The binder covers a surface of dynein light chain roadblock-type 1 where the N-terminal helix lies beside a set of strands. Much of this surface is hydrophobic, with charged side chains along its edges. The binder is a nanobody (VHH) of 112 residues, numbered sequentially along the chain rather than by an antibody scheme. All structures and binding effects described here are computed, and none has been measured.

Target sequence: MAEVEETLKRLQSQKGVQGIIVVNTEGIPIKSTMDNPTTTQYASLMHSFILKARSTVRDIDPQNDLTFLRIRSKKNEIMVAPDKDYFLIVIQNPTE

Starting design: EVQLVESGGGLVQAGGSLRLSCVASGITISDSVLAWYRQPPGNERDWVATIFMSIEMYADSVKGRFTVSRDNAKNTLYLQMNSLEPEDTATYYCWDLFRDIWGQGTLVTVSS

Modelled complex:
């Protein structure tokens, strides 16, 4: 766990990273580098979205499972990496 | 089941180079936050490098000498170590943040 926290700090310090949020399986943020209103908004919306994305992947192929979700928009890219215990949300500047 | 297996360690003279490999199974490394750590004999584990997407980060002690990279087709994480010094002697581990799992380690010994 100490390695996880150290790694999140290192990632946040990187140029282009706007924020990092760790969310439990119920959609509750447990770690964030962003303010509370932003954290709550991303956690709630992305939790709902990742659950739907996961079910979509499984409905198309029951032997498959979602491992990564990327949403690229004009102002940023939102990356969600699901784990069995957590969701990691990284908000960064748009990339190529 | 998720597994990380390091290889490529060995004995090398100071100034030499070595490339470590970490083969992953049960995860897709391109979607993960992966890191190299090292444990010098009789000391605590120290962070070496981290890779996530296009982001590469290095401990100050290895900047300019070590390069972390990955080959997605082989699902393998690499650590290229150049200009090795005796202080780089350690057991090197790869680590996956999302699963909080470690490999078994590979020993690197740098002789003067």
């Amino acid at each position: 766990m100490a390695e996880v926290e150290e790694t999140l700090k290192r990632l946040q310090s990187q140029k282009g990273v706007q924020g990092i949020i760790v969310v439990n399986t119920e959609g509750i943020p447990i770690k964030s580098t962003m303010d509370n209103p932003t954290t709550t908004q991303y956690a709630s919306l992305m939790h709902s979205f990742i659950l739907k994305a996961r079910s979509t992947v499984r409905d198309i192929d029951p032997q498959n499972d979602l491992t990564f979700l990327r949403i690229r928009s004009k102002k940023n890219e939102i990356m969600v990496a699901p784990d069995k215990d957590y969701f990691l949300i990284v908000i960064q500047n748009p990339t190529e | 089941e998720v597994q990380l297996v390091e290889s490529g360690g060995g004995l090398v003279q100071a100034g030499g180079s070595l490339r470590l490999s970490c083969v992953a199974s049960g995860i897709t490394i391109s979607d993960s936050v992966l890191a190299w750590y090292r444990q010098p004999p009789g000391n605590e584990r120290d962070w070496v490098a981290t890779i996530f997407m296009s982001i590469e980060m290095y401990a100050d002690s290895v900047k300019g000498r070590f390069t972390v990279s990955r080959d997605n087709a082989k699902n393998t994480l690499y650590l290229q170590m150049n200009s090795l010094e005796p202080e780089d002697t350690a057991t090197y581990y790869c680590w996956d943040l999302f699963r909080d799992i470690w490999g078994q380690g590979t020993l690197v010994t740098v002789s003067s």

At the start, the binder's framework residues Y37, W47 and W102 rest against E3 and R10 on the target's helix. CDR2 spans the target's L11 and Q14 and its strand residues F68, M79 and V90. CDR1 reaches the target's L11 and T67, while CDR3 runs from the helix to the target's D83 and L88. Each trial makes one change to the working design, the best so far, and is compared with it.

## Trial 1: F98H

Histidine replaces F98 in CDR3, whose ring packs against the target's A81, D83 and L88. The variant is expected to be a much weaker binder, and it has no reliable modelled pose. Histidine is smaller and more polar, which suggests that this spot needs a nonpolar ring.

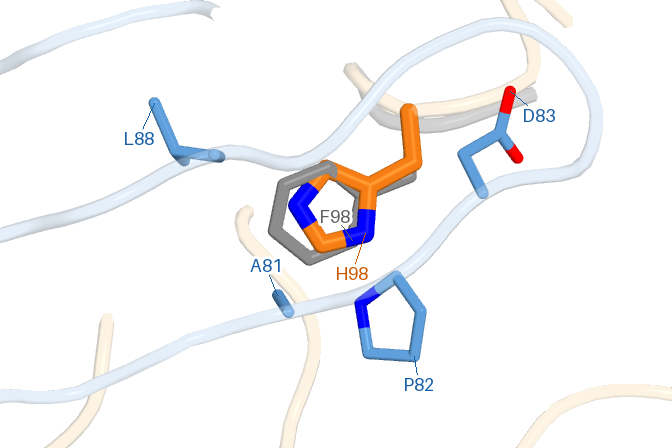
F98H beside the target's A81, P82, D83 and L88, with the old side chain in gray, the new one in orange and target residues in blue. Here and below, any dashes link polar atoms that lie close in one sampled model; the text counts only contacts that most of the models share.

## Trial 2: W95H

W95, also in CDR3, lies across E3, V4 and T7 of the target's helix. With histidine here, the design is expected to be a weaker binder. H95 only grazes the target's E3, probably because its small ring cannot cover the area that tryptophan does.

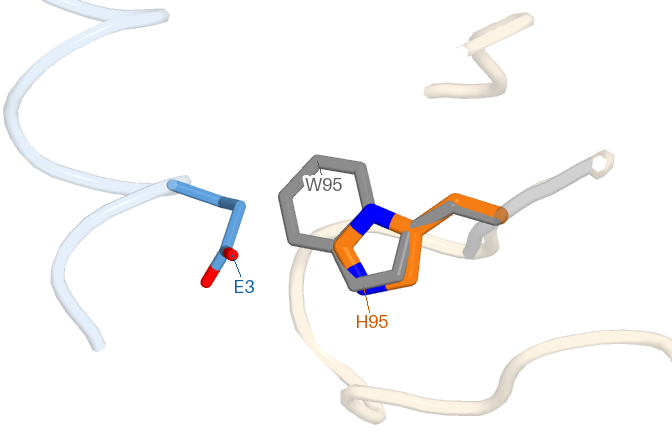
W95H next to the target's E3.

## Trial 3: V33Q

In CDR1, V33 touches the target's L11 and is changed to glutamine. A stronger binder is expected, and V33Q enters the working design.

Q33 packs on the target's L88 instead. The binder's M53 gains the target's V90, and its F98 trades A81 for V22 and Y86, while its W95 leaves the target's T7. The longer side chain may help both loops settle against the strands.

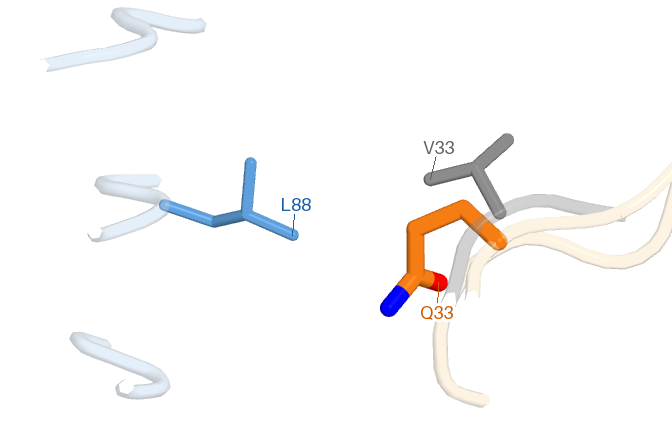
V33Q with the target's L88.

## Trial 4: F98Y

The binder's F98 now packs on the target's V22, Y86 and L88, and its backbone hydrogen-bonds to Y86. Tyrosine adds a hydroxyl to the ring. The result is expected to be a far weaker binder, with no dependable placement on the target. The hydroxyl may find neither room nor a partner in these largely nonpolar surroundings.

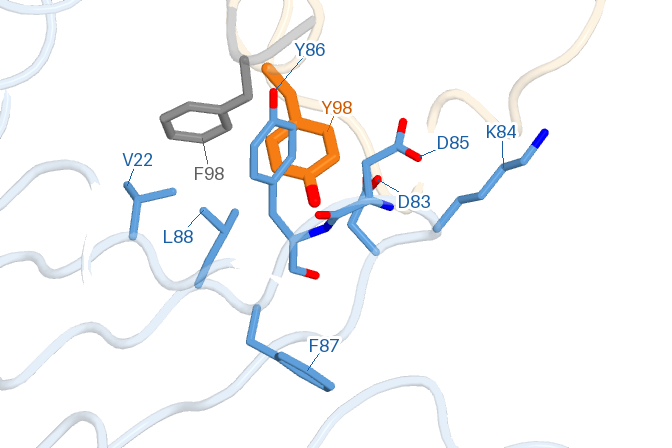
F98Y among the target's V22, D83, Y86 and L88.

## Trial 5: S32P

S32 in CDR1 has no lasting contact with the target. Changing it to proline gives what is expected to be a weaker binder. P32 makes no lasting contact either. The binder's F52 gains the target's V90, but its D100 comes near the like-charged E3 of the target. An indirect effect through loop shape is plausible.

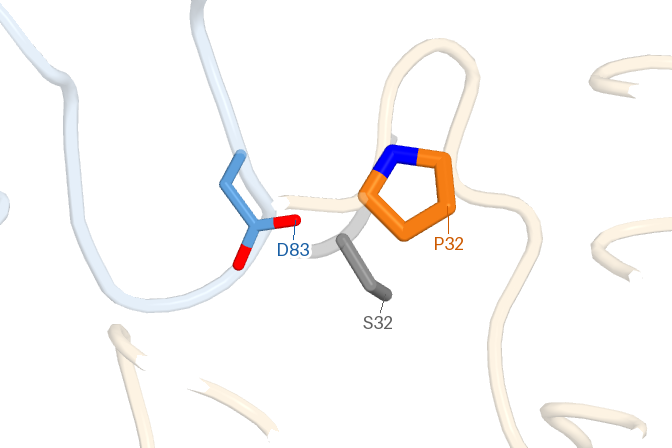
S32P and the target's D83.

## Trial 6: Q33M

Methionine, similar in length but without an amide, replaces the binder's Q33, which rests on the target's L88. This design is expected to be a weaker binder. M33 merely brushes the target's T7, L11 and L88, and the binder's M53 and F98 lose the contacts they gained with glutamine. Length alone is apparently insufficient.

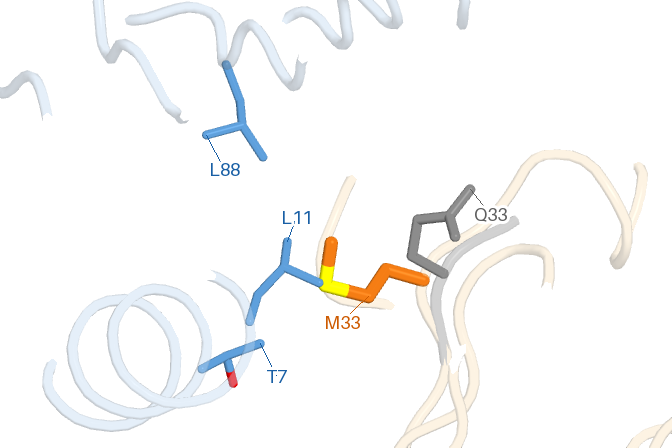
Q33M near the target's T7, L11 and L88.

## Trial 7: D100F

D100 in CDR3 sits against the target's M1 and becomes phenylalanine. The variant is expected to be a stronger binder, so D100F joins V33Q in the working design.

F100 packs on the target's M1 and V4. The binder's Q33 gains a hydrogen bond to the target's D83, and its F52 and M53 gain V90 and V80, respectively. Its W95 gives up the target's V4, and its R99 loses a salt bridge to D85. The ring probably suits this nonpolar patch better than a carboxylate, especially with the target's acidic E3 nearby.

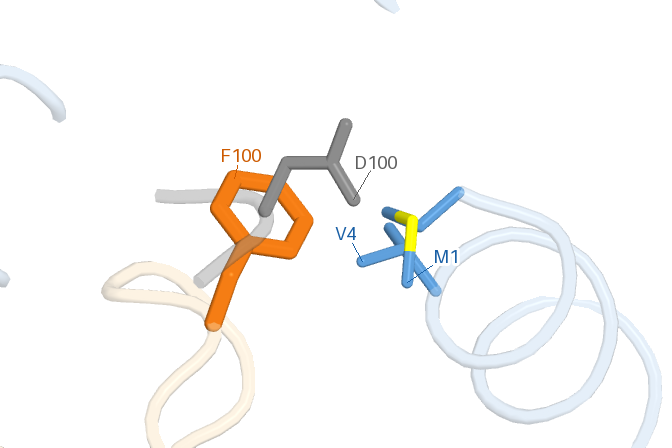
D100F against the target's M1 and V4.

## Trial 8: L97F

The CDR3 residue L97 packs on the target's V4 and T7, and phenylalanine enlarges it. The expectation is a weaker binder. F97 keeps both partners and adds the target's L8 and V22, but the binder's Q33, F52 and I55 lose their links to D83, V90 and M79, respectively. Extra bulk may gain local packing by displacing the other loops.

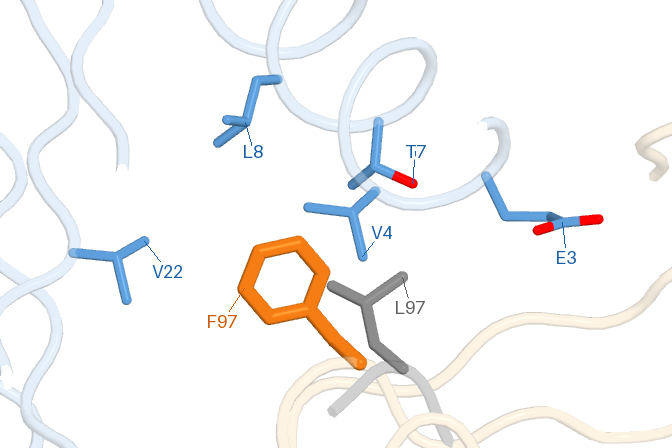
L97F with the target's V4, T7, L8 and V22.

## Trial 9: Q33N

The binder's Q33 now hydrogen-bonds to the target's D83 and packs on L88. Asparagine keeps the amide on a shorter stem, and the design is expected to be a much weaker binder. N33 bonds to the target's Y86 instead, while the binder's M53, I55 and F98 each lose some packing. The position seems to need glutamine's reach as well as its amide.

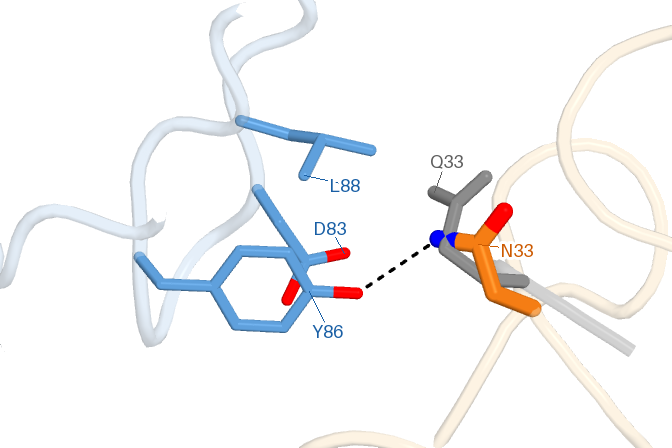
Q33N near the target's D83, Y86 and L88.

## Trial 10: F52W

Tryptophan replaces F52 in CDR2, which packs on the target's L11, L88 and V90. A far weaker binder is expected, and no trustworthy pose emerges. The phenyl ring sits between helix and strands, where the larger indole probably does not fit.

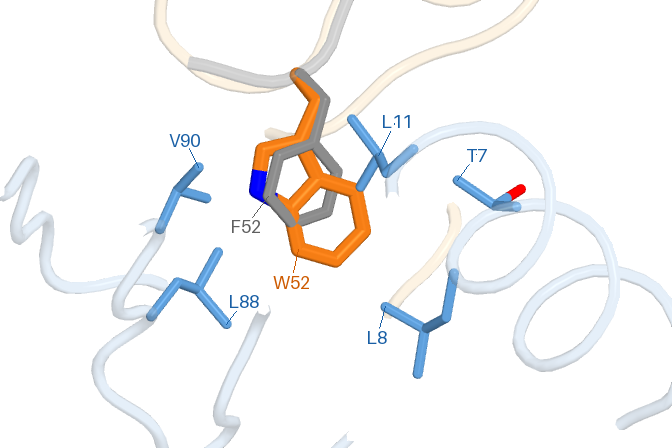
F52W among the target's T7, L8, L11, L88 and V90.

## Trial 11: F100Y

The binder's F100, lying on the target's M1 and V4, is changed to tyrosine. This variant is expected to be a much weaker binder. Y100 keeps the same partners, but the binder's Q33, M53 and I55 lose their links to the target's D83, V80 and M79, respectively. The hydroxyl may shift the binder, though the local contacts do not explain so large an effect.

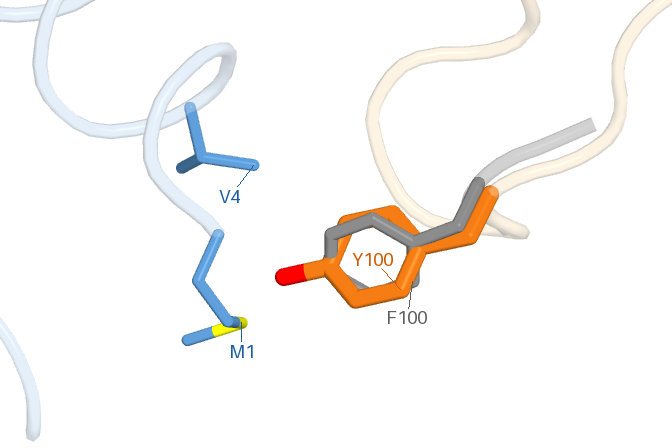
F100Y against the target's M1 and V4.

## Trial 12: S32N

The binder's S32 now grazes the target's D83. With asparagine in its place, the design is expected to be a far weaker binder. N32 also just grazes D83, but the binder's Q33 and F98 lose their interactions with that residue, and its R99 leaves the target's K84. Taken with the proline result, this suggests that serine supports the shape of CDR1.

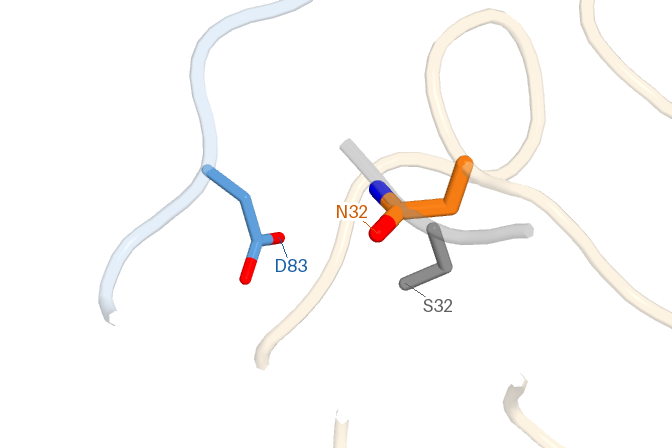
S32N beside the target's D83.

## Trial 13: D31Y

D31 in CDR1 only brushes the target's T67, P82 and D83. Tyrosine here yields what is expected to be a weaker binder. Y31 packs on the target's T67, but the binder's Q33 loses its hydrogen bond to D83 and its F52 leaves V90. A large ring at this edge may disturb more useful contacts.

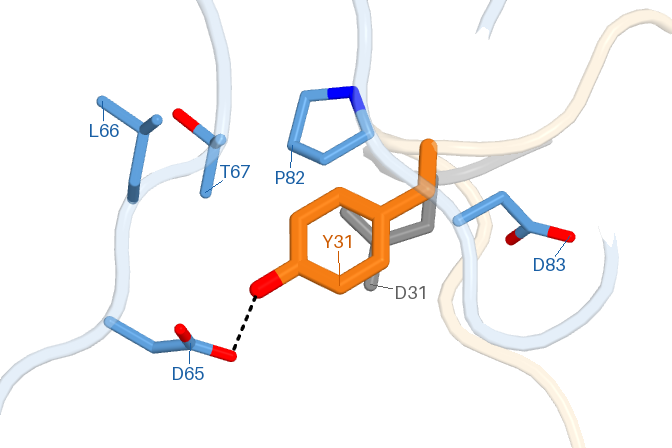
D31Y near the target's T67, P82 and D83.

## Trial 14: W95M

Methionine replaces the binder's W95, which now packs only on the target's E3. The variant is expected to be a weaker binder. M95 still meets E3, and the binder's R99 regains the target's D85, but its Q33, F52 and M53 lose their links to D83, V90 and V80, respectively. As histidine also fares poorly, tryptophan's broad ring may help position the binder.

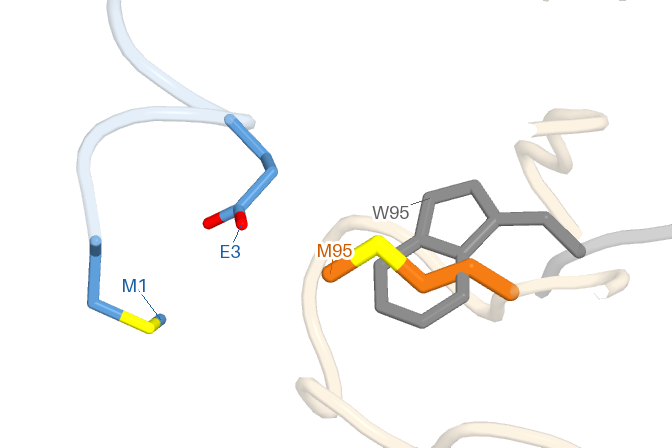
W95M with the target's M1 and E3.

## Trial 15: D31S

Serine replaces the binder's D31, still in light contact with the target's T67, P82 and D83. This design is expected to be a stronger binder, and D31S is carried forward with V33Q and D100F.

S31 brushes the same residues, so the contacts do not explain the gain. Serine may remove a negative charge near the target's D83 without adding the bulk of tyrosine.

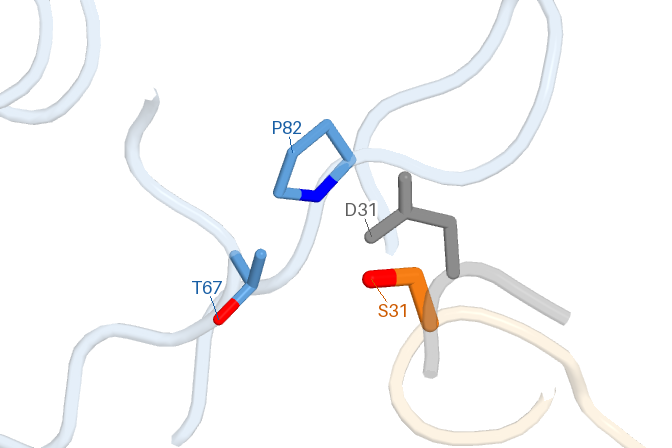
D31S beside the target's T67 and P82.

## Trial 16: F98R

The binder's F98 packs on the target's V22, D83, Y86 and L88, and is changed to arginine. A much weaker binder is expected, and the model cannot place it with confidence. Although the target's D83 offers an opposite charge, it is unlikely to repay the burial of a charged group beside V22 and L88.

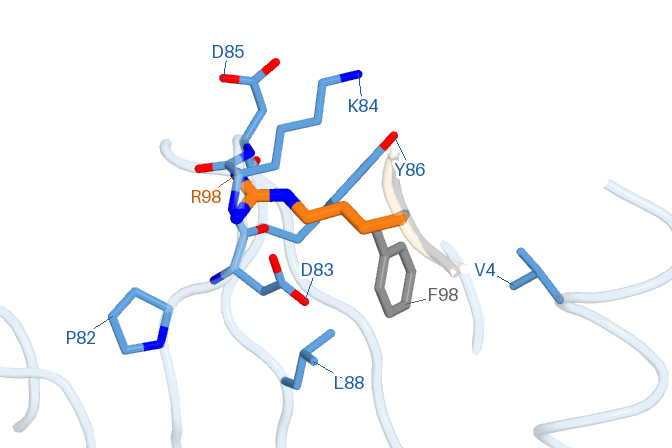
F98R among the target's V4, D83, Y86 and L88.

## Trial 17: F98Y

Tyrosine is tried at position 98 in the present working design, where phenylalanine still meets the target's V22, D83, Y86 and L88. The variant is expected to be a far weaker binder and again lacks a reliable pose. The same result in both backgrounds suggests that the site itself disfavors the hydroxyl.

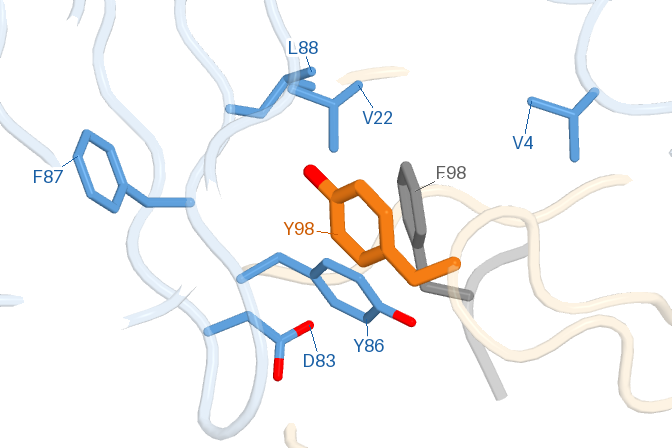
F98Y with the target's V22, D83, Y86 and L88.

## Trial 18: R99D

R99 in CDR3 forms a salt bridge with the target's D83 and packs on K84. Aspartate reverses its charge, and the design is expected to be a much weaker binder. D99 pairs with the target's K84 but lies close to the acidic D85. With D83 and D85 flanking that lysine, this stretch of the target probably prefers a positive partner.

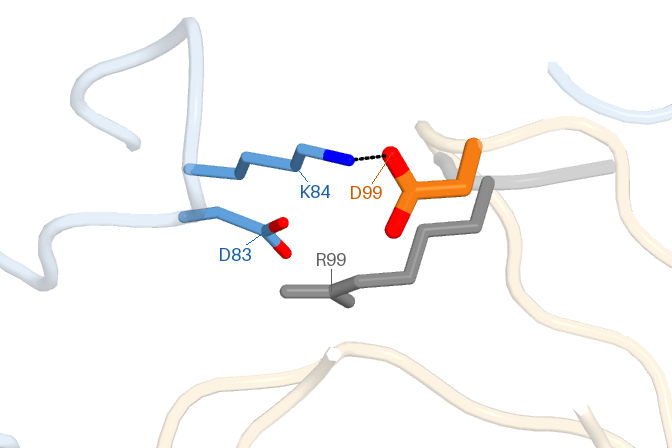
R99D next to the target's D83 and K84.

## What the predictions favor

The best design overall carries D31S+V33Q+D100F. It is expected to be a much stronger binder than the starting design, and its interface is modelled with confidence.

Final design: EVQLVESGGGLVQAGGSLRLSCVASGITISSSQLAWYRQPPGNERDWVATIFMSIEMYADSVKGRFTVSRDNAKNTLYLQMNSLEPEDTATYYCWDLFRFIWGQGTLVTVSS

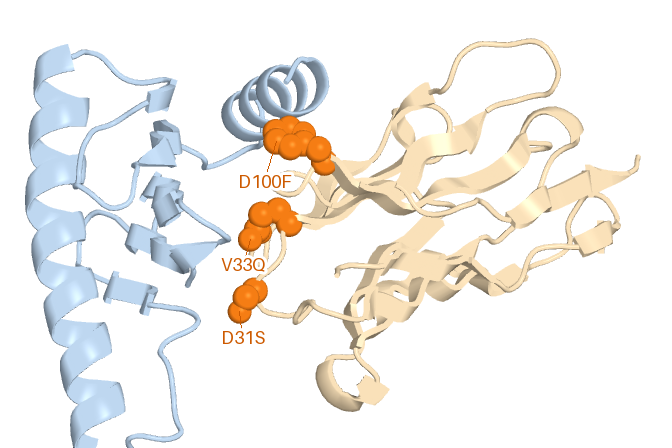
The whole final complex, with the target in pale blue, the binder in pale orange and the side chains changed by D31S+V33Q+D100F as orange spheres.

The predictions favor closely fitted, nonpolar side chains over the target's hydrophobic surface. On the binder, that means phenylalanine at 98 against the target's V22, Y86 and L88, at 52 against L11, L88 and V90, and at 100 against M1 and V4. Leucine at 97 and tryptophan at 95 suit the target's helix. The binder's M53, I55 and M57 extend the packing across strands and helix, although no trial tests them.

Around the target's D83, the predictions favor glutamine at binder position 33 for hydrogen bonding, arginine at 99 for a salt bridge, and small, neutral serines at 31 and 32. They disfavor polar or charged groups at 98 and 100, extra bulk at 31, 52 and 97, and a negative charge at 99. A new local contact is of little value when the design loses its other interactions with the target's D83 and the strands.